Engineer: The target is a NIPSNAP domain-containing protein from Actinomycetota, and the binder is a nanobody.

The target sequence is: MKVTHTTQWQVKMGRQGDFLNVNRRAAEIHKRLGASEIKLLGALAGAPQSQWTYVMIFDDEAAFANAMVAMDTDQEWLALGAEFVVDPPAEATNSMLARDLLS

The starting nanobody is: QVQLVESGGGMVQPGGSLRLSCAASGFTFDDGLMSWVRRAPGKGPEWVSTIFLIDGIKSYAESVEGRFTISRDNAKNTLYLQMNSLKPEDTALYYCAKPRDELFPGGLSYWGQGTQVTVSS

The two are predicted to dock like this:
Amino acid sequence: MKVTHTTQWQVKMGRQGDFLNVNRRAAEIHKRLGASEIKLLGALAGAPQSQWTYVMIFDDEAAFANAMVAMDTDQEWLALGAEFVVDPPAEATNSMLARDLLS
Amino acid sequence: QVQLVESGGGMVQPGGSLRLSCAASGFTFDDGLMSWVRRAPGKGPEWVSTIFLIDGIKSYAESVEGRFTISRDNAKNTLYLQMNSLKPEDTALYYCAKPRDELFPGGLSYWGQGTQVTVSS
Repeated sequence: MKVTHTTQWQVKMGRQGDFLNVNRRAAEIHKRLGASEIKLLGALAGAPQSQWTYVMIFDDEAAFANAMVAMDTDQEWLALGAEFVVDPPAEATNSMLARDLLS
Repeated sequence: QVQLVESGGGMVQPGGSLRLSCAASGFTFDDGLMSWVRRAPGKGPEWVSTIFLIDGIKSYAESVEGRFTISRDNAKNTLYLQMNSLKPEDTALYYCAKPRDELFPGGLSYWGQGTQVTVSS
């Protein structure tokens, strides 16, 4: 059964381009570390336009768990994280880990 | 504050067994996941096993599947790793870890200080 991790972000005014670039880099890293699919969702309705959702999809629990451990020592990921916290373009507001019950 | 303290390591001969414990505090043992991770001498961290705390689903690295069992005791806020049929290749410093949910998806984990397991004849 596939595993999905989502993070909801509140994007700061005028920082949408910066955060898009962060997520493009994050997506490449997460795919390399075992994510089967990455999505970045912007609200069309039902939430503020400043709310973005970053979605990671893994083939199973083992793939997700292995990626989590790999991220702790992955130099590209650690560098992105260090860069991000200096002047964050967005703030995480919620996260969820779920099984895809239709997979 | 999140604290993770491992114990139960030691020296054992090949084919032997050990049970590791991880005493956890500072969070509820009813959401998220907990993992065992190991570091062999001169190597980076290697994922061993994970338990998903809501439903108790367990997952294992291929190298330990069938030999190791992850479990927990929610009343004691304690995670366990039962290690059977130990091999010299299992020699490592064993950590329990949990992910951090606050910044990026995964990868920022809380770690204990580790417990040494040595498998030698």

Where on the target does it sit?

Analyst: On a surface of helices and neighbouring strands. Numbering runs sequentially along each chain, with no antibody scheme. The target's helices present hydrophobic residues such as F64, M68, V69 and W77, along with the acidic E61 and D72, while its strands supply W9, L97 and R99. All the structures here are computer models, and every effect on binding is predicted from them, not measured.

Engineer: What happens with L33->W in CDR1 together with S59->T in CDR2?

Analyst: The modelled interaction gets much stronger, and this mutant becomes the current lead. Binder L33 rests against target F64 alone, whereas the broader tryptophan ring also reaches M68 and L97. Binder T59 settles against target E61 and A62, which serine only grazes. Two contacts go: binder I57 with target R99, and binder P99 with target M68. Fuller packing probably explains the gain, though this pair alone cannot apportion the credit.

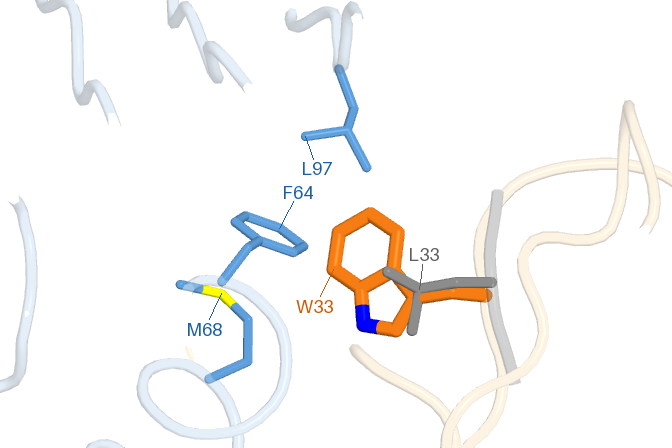
L33->W beside target F64, M68 and L97, with the old side chain in gray, the new one in orange and target residues in blue. The close-ups each come from a single predicted structure, whose polar contacts are dashed; the text goes by what most predictions agree on, which may be fewer bonds.

Engineer: How does P105->F in CDR3 compare with that lead?

Analyst: The predicted strength is about the same, so proline stays. In this lead, binder P105 only brushes target W9 and W77. Phenylalanine presses against both and adds target V22, A26, H30 and Y54. The contacts do not explain why all that packing brings no benefit.

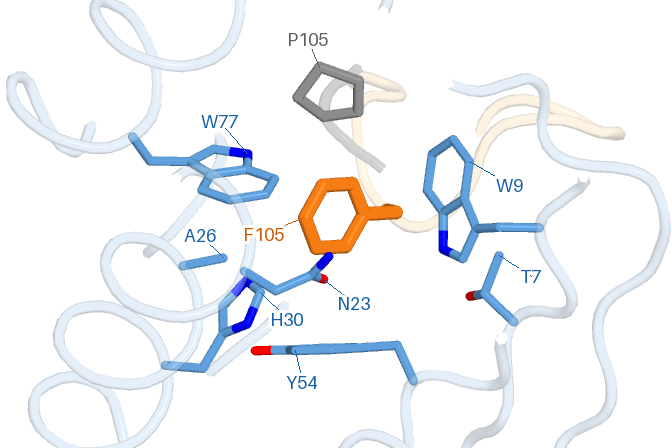
P105->F near target W9, A26, H30, Y54 and W77, with the old binder laid onto the new pose.

Engineer: And F52->Y in CDR2?

Analyst: That weakens the modelled interaction, and F52 is kept. Phenylalanine lies against target E61, F64 and L97, while tyrosine loses F64. Among other shifts, binder W33 leaves target M68 and binder T50 leaves target A65. The added hydroxyl may unsettle a closely fitted, largely nonpolar cluster.

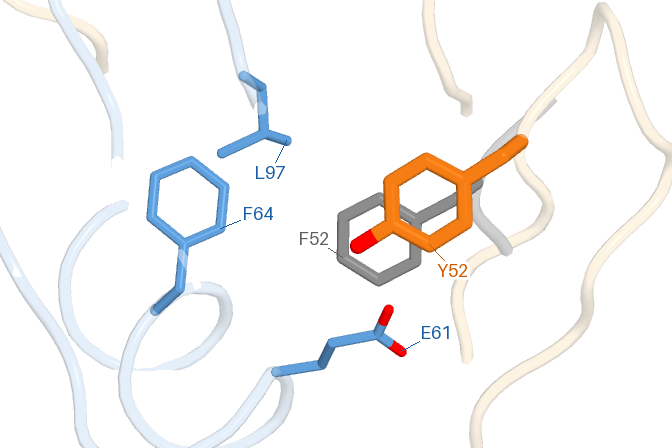
F52->Y with target E61, F64 and L97.

Engineer: What does I57->E do in the same loop?

Analyst: It strengthens the modelled interaction, so E57 joins the current lead. Isoleucine hardly meets target E61 or R99, and glutamate comes to rest against E61. That puts two negative charges close together, which is normally unfavorable, so the contacts do not account for the gain.

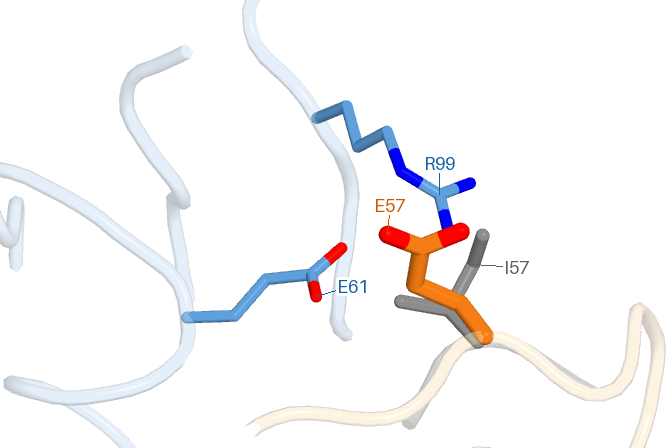
I57->E alongside target E61 and R99.

Engineer: What about T50->W, also in CDR2?

Analyst: The modelled interaction becomes much weaker, and T50 stays. Threonine sits on target A65. Tryptophan extends to target F64 and E61 and hydrogen bonds to the latter, but binder F52 loses both of those residues and binder W33 loses target M68. The large ring seems to gain its contacts at its neighbours' expense.

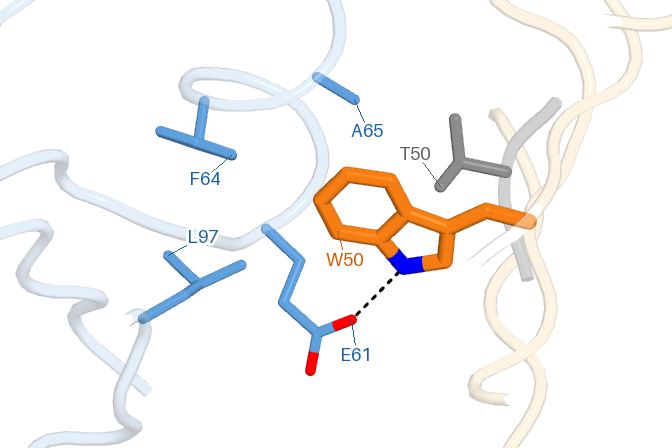
T50->W among target E61, F64, A65 and L97.

Engineer: How does T59->H fare?

Analyst: Predicted binding is far weaker, so the lead is unchanged. Binder T59 touches target E61 here. Histidine adds a hydrogen bond to it and contacts A62, while binder E57 comes away from E61. The ring may be too bulky for this spot, although the contacts alone hardly explain so large a loss.

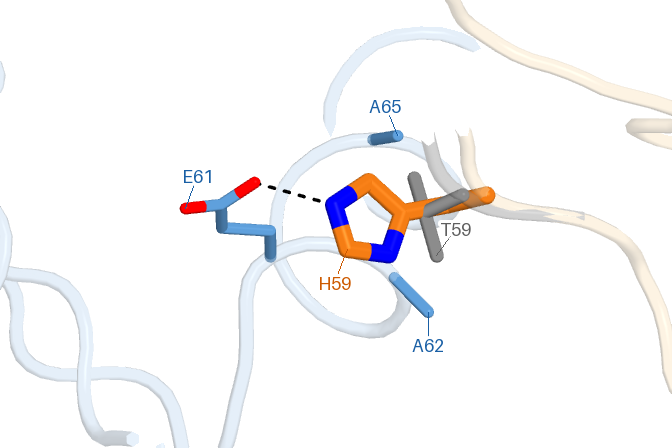
T59->H next to target E61, A62 and A65.

Engineer: What comes of F104->I in CDR3?

Analyst: A stronger modelled interaction, and I104 is carried forward. Although binder F104 contacts the target in the starting design, it has no consistent partner in the lead it is compared in here. Isoleucine lodges against target W9, and binder L108 gains contact with target L78. The smaller, branched side chain may let the loop seat more comfortably.

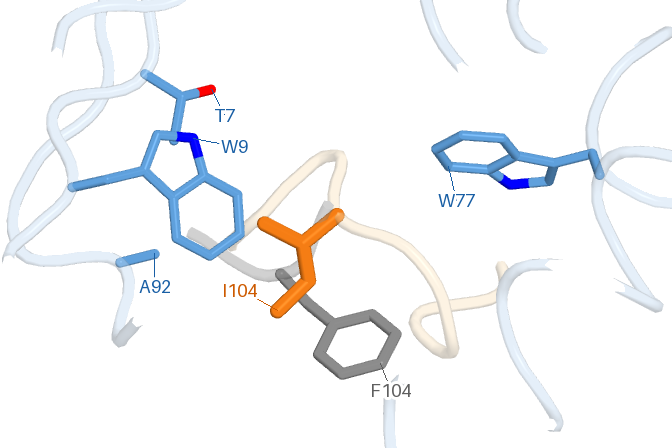
F104->I near target T7, W9, W77 and A92, with the old binder superimposed on the new pose.

Engineer: Back in CDR2, what about T59->V?

Analyst: The modelled interaction is essentially unchanged, and the lead keeps threonine. Both side chains lie against target E61 and A62. Valine has nearly the shape of threonine but no hydroxyl, which suggests that shape matters more than hydrogen bonding at this position.

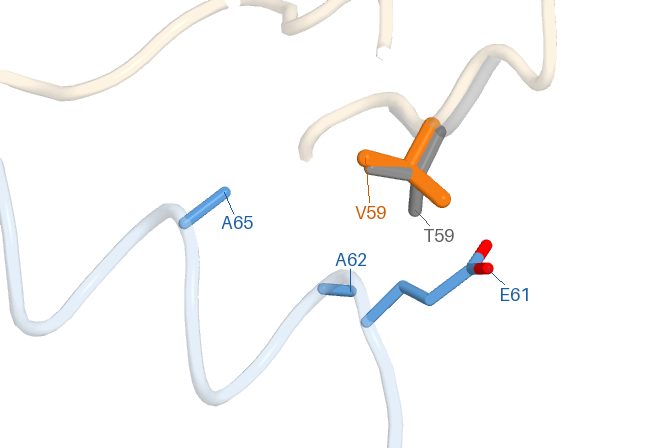
T59->V with target E61, A62 and A65.

Engineer: And S109->R in CDR3?

Analyst: The interaction gets weaker in the model, so S109 remains. Serine hydrogen bonds to target D72 through both its backbone and its side chain. Arginine replaces these with a salt bridge to D72 and a hydrogen bond to the backbone of target M68. Binder W111 also loses its bond to D72, and binder L108 leaves target L78. The charge pair apparently cannot make up for that compact network.

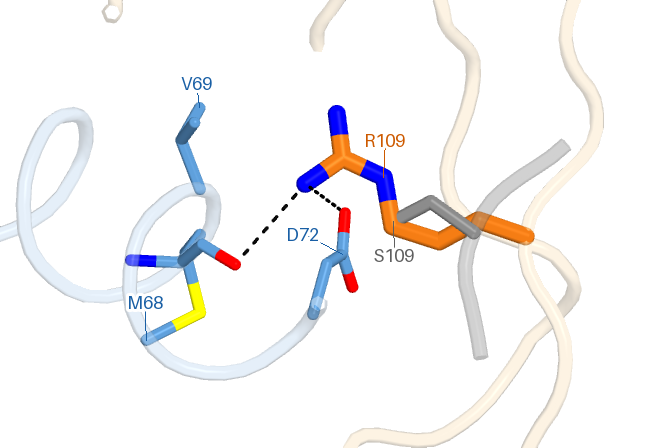
S109->R beside target M68, V69 and D72.

Engineer: What is the effect of L103->S in that loop?

Analyst: Predicted binding weakens, and leucine is retained. Binder L103 nestles against target H5, F64 and M68, whereas serine offers only a backbone hydrogen bond to target T7. Binder E102 gains a backbone bond to target H5, but binder P105 loses target W9, W77 and L80. Leucine probably serves as a hydrophobic anchor that also positions the rest of the loop.

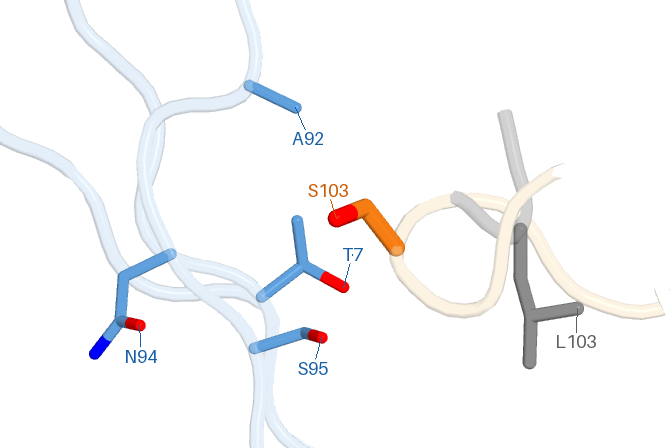
L103->S near target T7, A92, N94 and S95, with the old binder laid onto the new pose.

Engineer: Suppose L103->R is combined with S109->V.

Analyst: Then the modelled interaction is much weaker, and neither mutation is kept. The pose shifts, with binder R103 leaving the leucine's patch for target T7, A92, N94 and S95. Binder V109 makes no lasting contact, so the serine's bonds to target D72 are gone. A hydrophobic anchor and a polar one disappear together, and their shares of the loss cannot be separated.

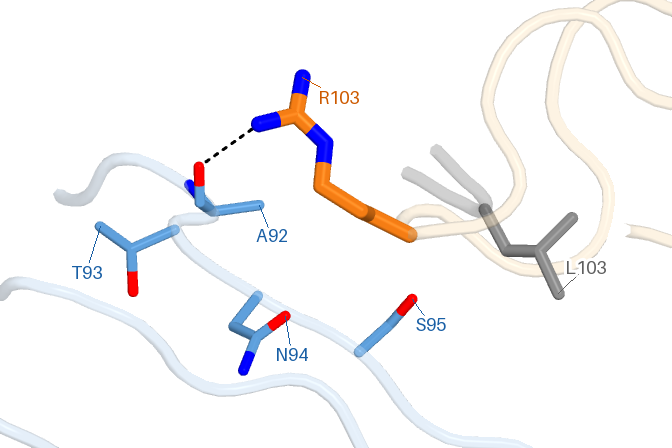
L103->R by target A92, T93, N94 and S95, with the old binder overlaid on the new pose.

Engineer: What does W33->G do in CDR1?

Analyst: It greatly weakens the modelled interaction, so W33 stays. Glycine has no side chain to cover target F64, M68 and L97, and binder L108 also loses target L78. Since this is a single mutation, it supports a major role for the tryptophan, though added backbone flexibility could contribute too.

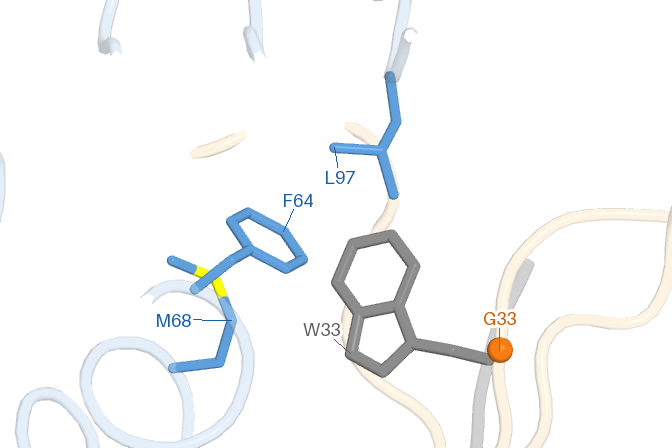
W33->G with target F64, M68 and L97.

Engineer: How does P105->F behave now that the lead carries E57 and I104?

Analyst: This time the modelled interaction gets weaker, and proline is kept. Binder P105 now fits against target W9, W77, L80 and F84. Phenylalanine gains V22 but gives up L80 and F84, while binder L103 loses target H5 and F64. A mutation that is neutral in the earlier lead may be costly here because proline has more to lose.

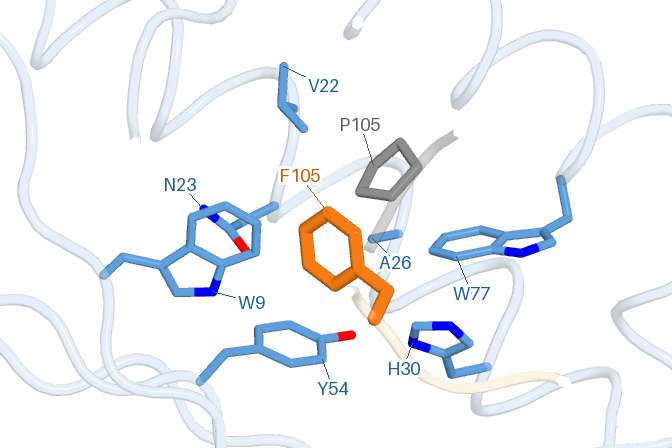
P105->F near target W9, V22, Y54 and W77, with the old binder superimposed on the new pose.

Engineer: And T59->E in CDR2?

Analyst: Much weaker predicted binding leaves T59 in place. Glutamate still touches target E61 and A62, but it brings another negative charge to E61, and binder L103 loses target F64. Repulsion is plausible, yet histidine also does badly here while valine is tolerated, so size may be the common problem.

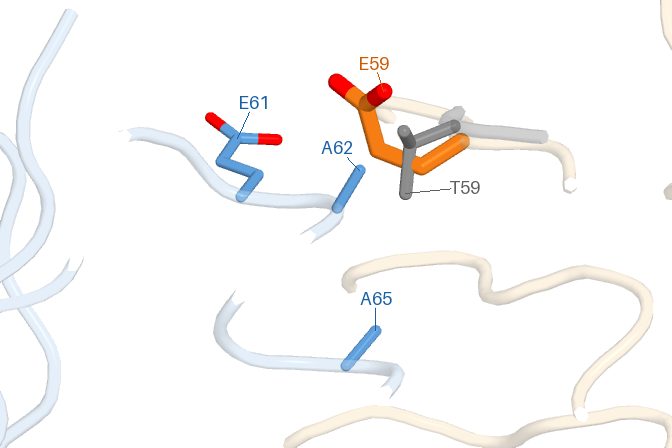
T59->E beside target E61, A62 and A65.

Engineer: What happens with D55->R in CDR2 plus G106->I in CDR3?

Analyst: The modelled interaction weakens sharply, and the lead takes neither. Binder D55 forms a salt bridge with target R99, and arginine turns that into a meeting of positive charges. Binder G106 only skims target G81 and V85, whereas isoleucine contacts H5, M56, M68 and M71 in a shifted pose. Binder E57 picks up the bridge to R99, but binder L103 loses target H5 and F64. Charge reversal, loop displacement or both could be responsible.

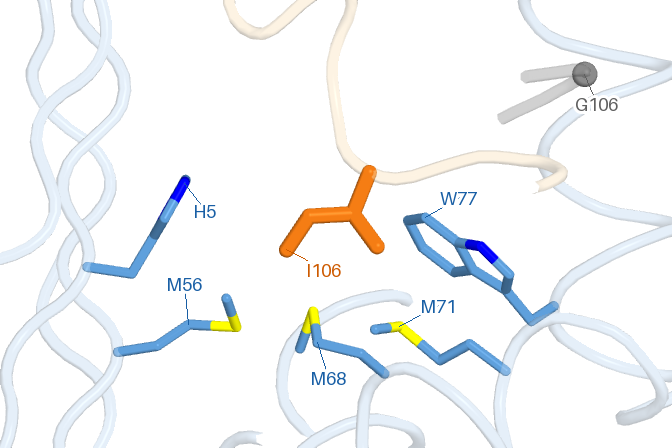
G106->I among target H5, M56, M68, M71 and W77, with the old binder laid onto the new pose.

Engineer: What about D101->S with G106->K, both in CDR3?

Analyst: This mutant is predicted to bind more weakly and is set aside. Binder position 101 only grazes target S95 either way, and lysine scarcely reaches target V85, so neither gains a real partner. Meanwhile binder L103 loses target F64 and binder P105 loses target W9. The cost may come through loop shape, but it cannot be pinned on either mutation.

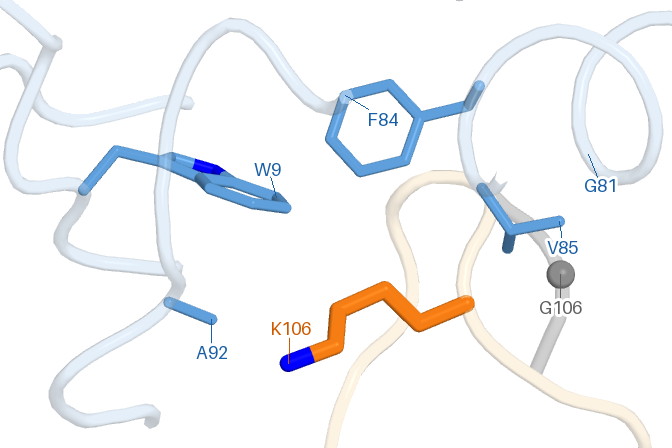
G106->K with target W9, G81, F84, V85 and A92.

Engineer: How does P105->M turn out?

Analyst: The modelled interaction is weaker, so P105 remains. Methionine keeps target W9, W77 and F84 and trades L80 for V22, while binder L103 slips off target F64. As with phenylalanine in this lead, removing proline's rigid ring may disturb the nearby leucine.

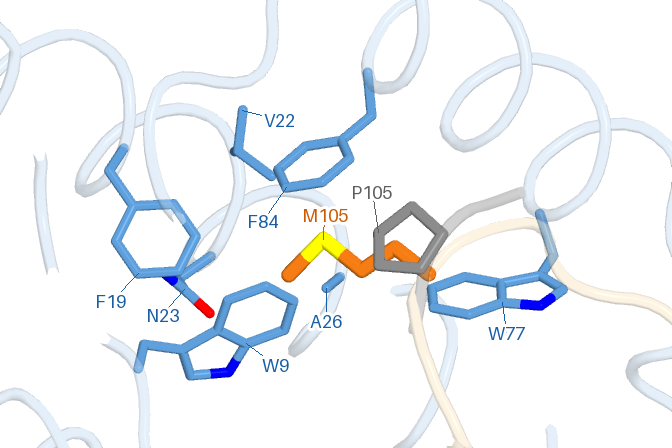
P105->M near target W9, V22, W77 and F84.

Engineer: What does T50->W do with I104 present?

Analyst: Again the modelled interaction gets much weaker, and threonine stays. Tryptophan spreads from target A65 onto E61, F64 and M68, but binder F52 once more loses E61 and F64. The salt bridge to target R99 also passes from binder D55 to E57. Displacement of F52 in both backgrounds points to crowding.

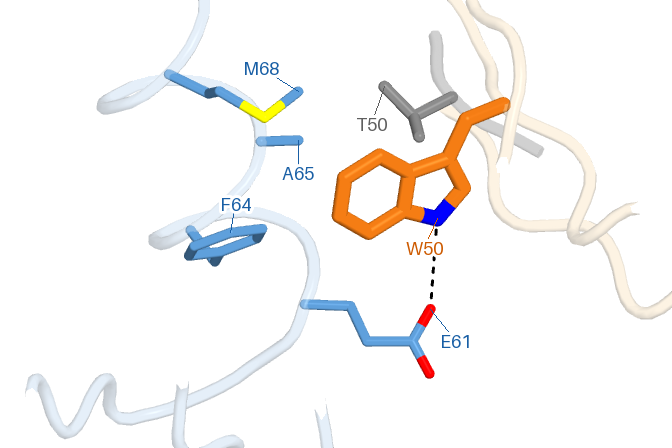
T50->W beside target E61, F64, A65 and M68.

Engineer: Which design ranks highest overall?

Analyst: The one carrying L33->W, S59->T, I57->E and F104->I. Its modelled interaction is much stronger than that of the starting nanobody, and its interface is predicted with confidence.

Its sequence is: QVQLVESGGGMVQPGGSLRLSCAASGFTFDDGWMSWVRRAPGKGPEWVSTIFLIDGEKTYAESVEGRFTISRDNAKNTLYLQMNSLKPEDTALYYCAKPRDELIPGGLSYWGQGTQVTVSS

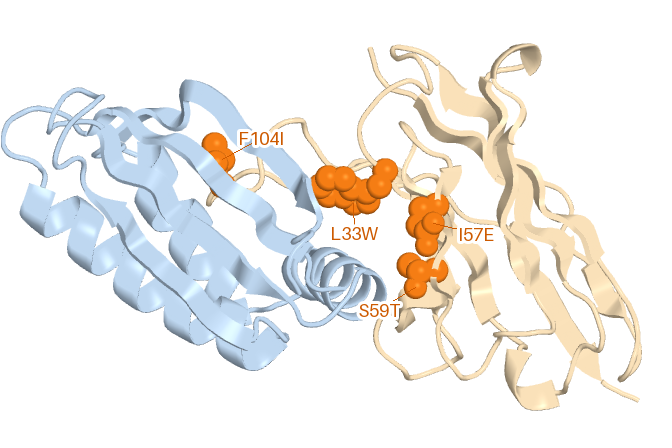
The whole final complex, with the target in pale blue, the binder in pale orange and the side chains that differ from the start as orange spheres.

Engineer: So what does this target want from a binder?

Analyst: The predictions favor hydrophobic cover over target F64, M68 and L97, supplied by binder W33, F52 and L103, with framework W47 and V37 alongside on target V69. In CDR3 they favor a branched aliphatic residue at 104 against target W9, and proline at 105 against W9, W77, L80 and F84. The polar anchors are binder S109 and W111, which hydrogen bond to target D72, and binder D55, which pairs with target R99. Binder positions 50 and 59 do best compact, with threonine at 50 and threonine or valine at 59. Glutamate is preferred to isoleucine at 57, for reasons the contacts leave open.

They disfavor a bulky ring at 50, histidine or glutamate at 59, a hydroxyl on F52, arginine at 109, and stripping the hydrophobic side chain from 33 or 103. Replacing G106 is suspect too, though it appears only in paired mutations. Across these models, extra contacts tend not to pay when they pull a neighbouring binder residue off target F64.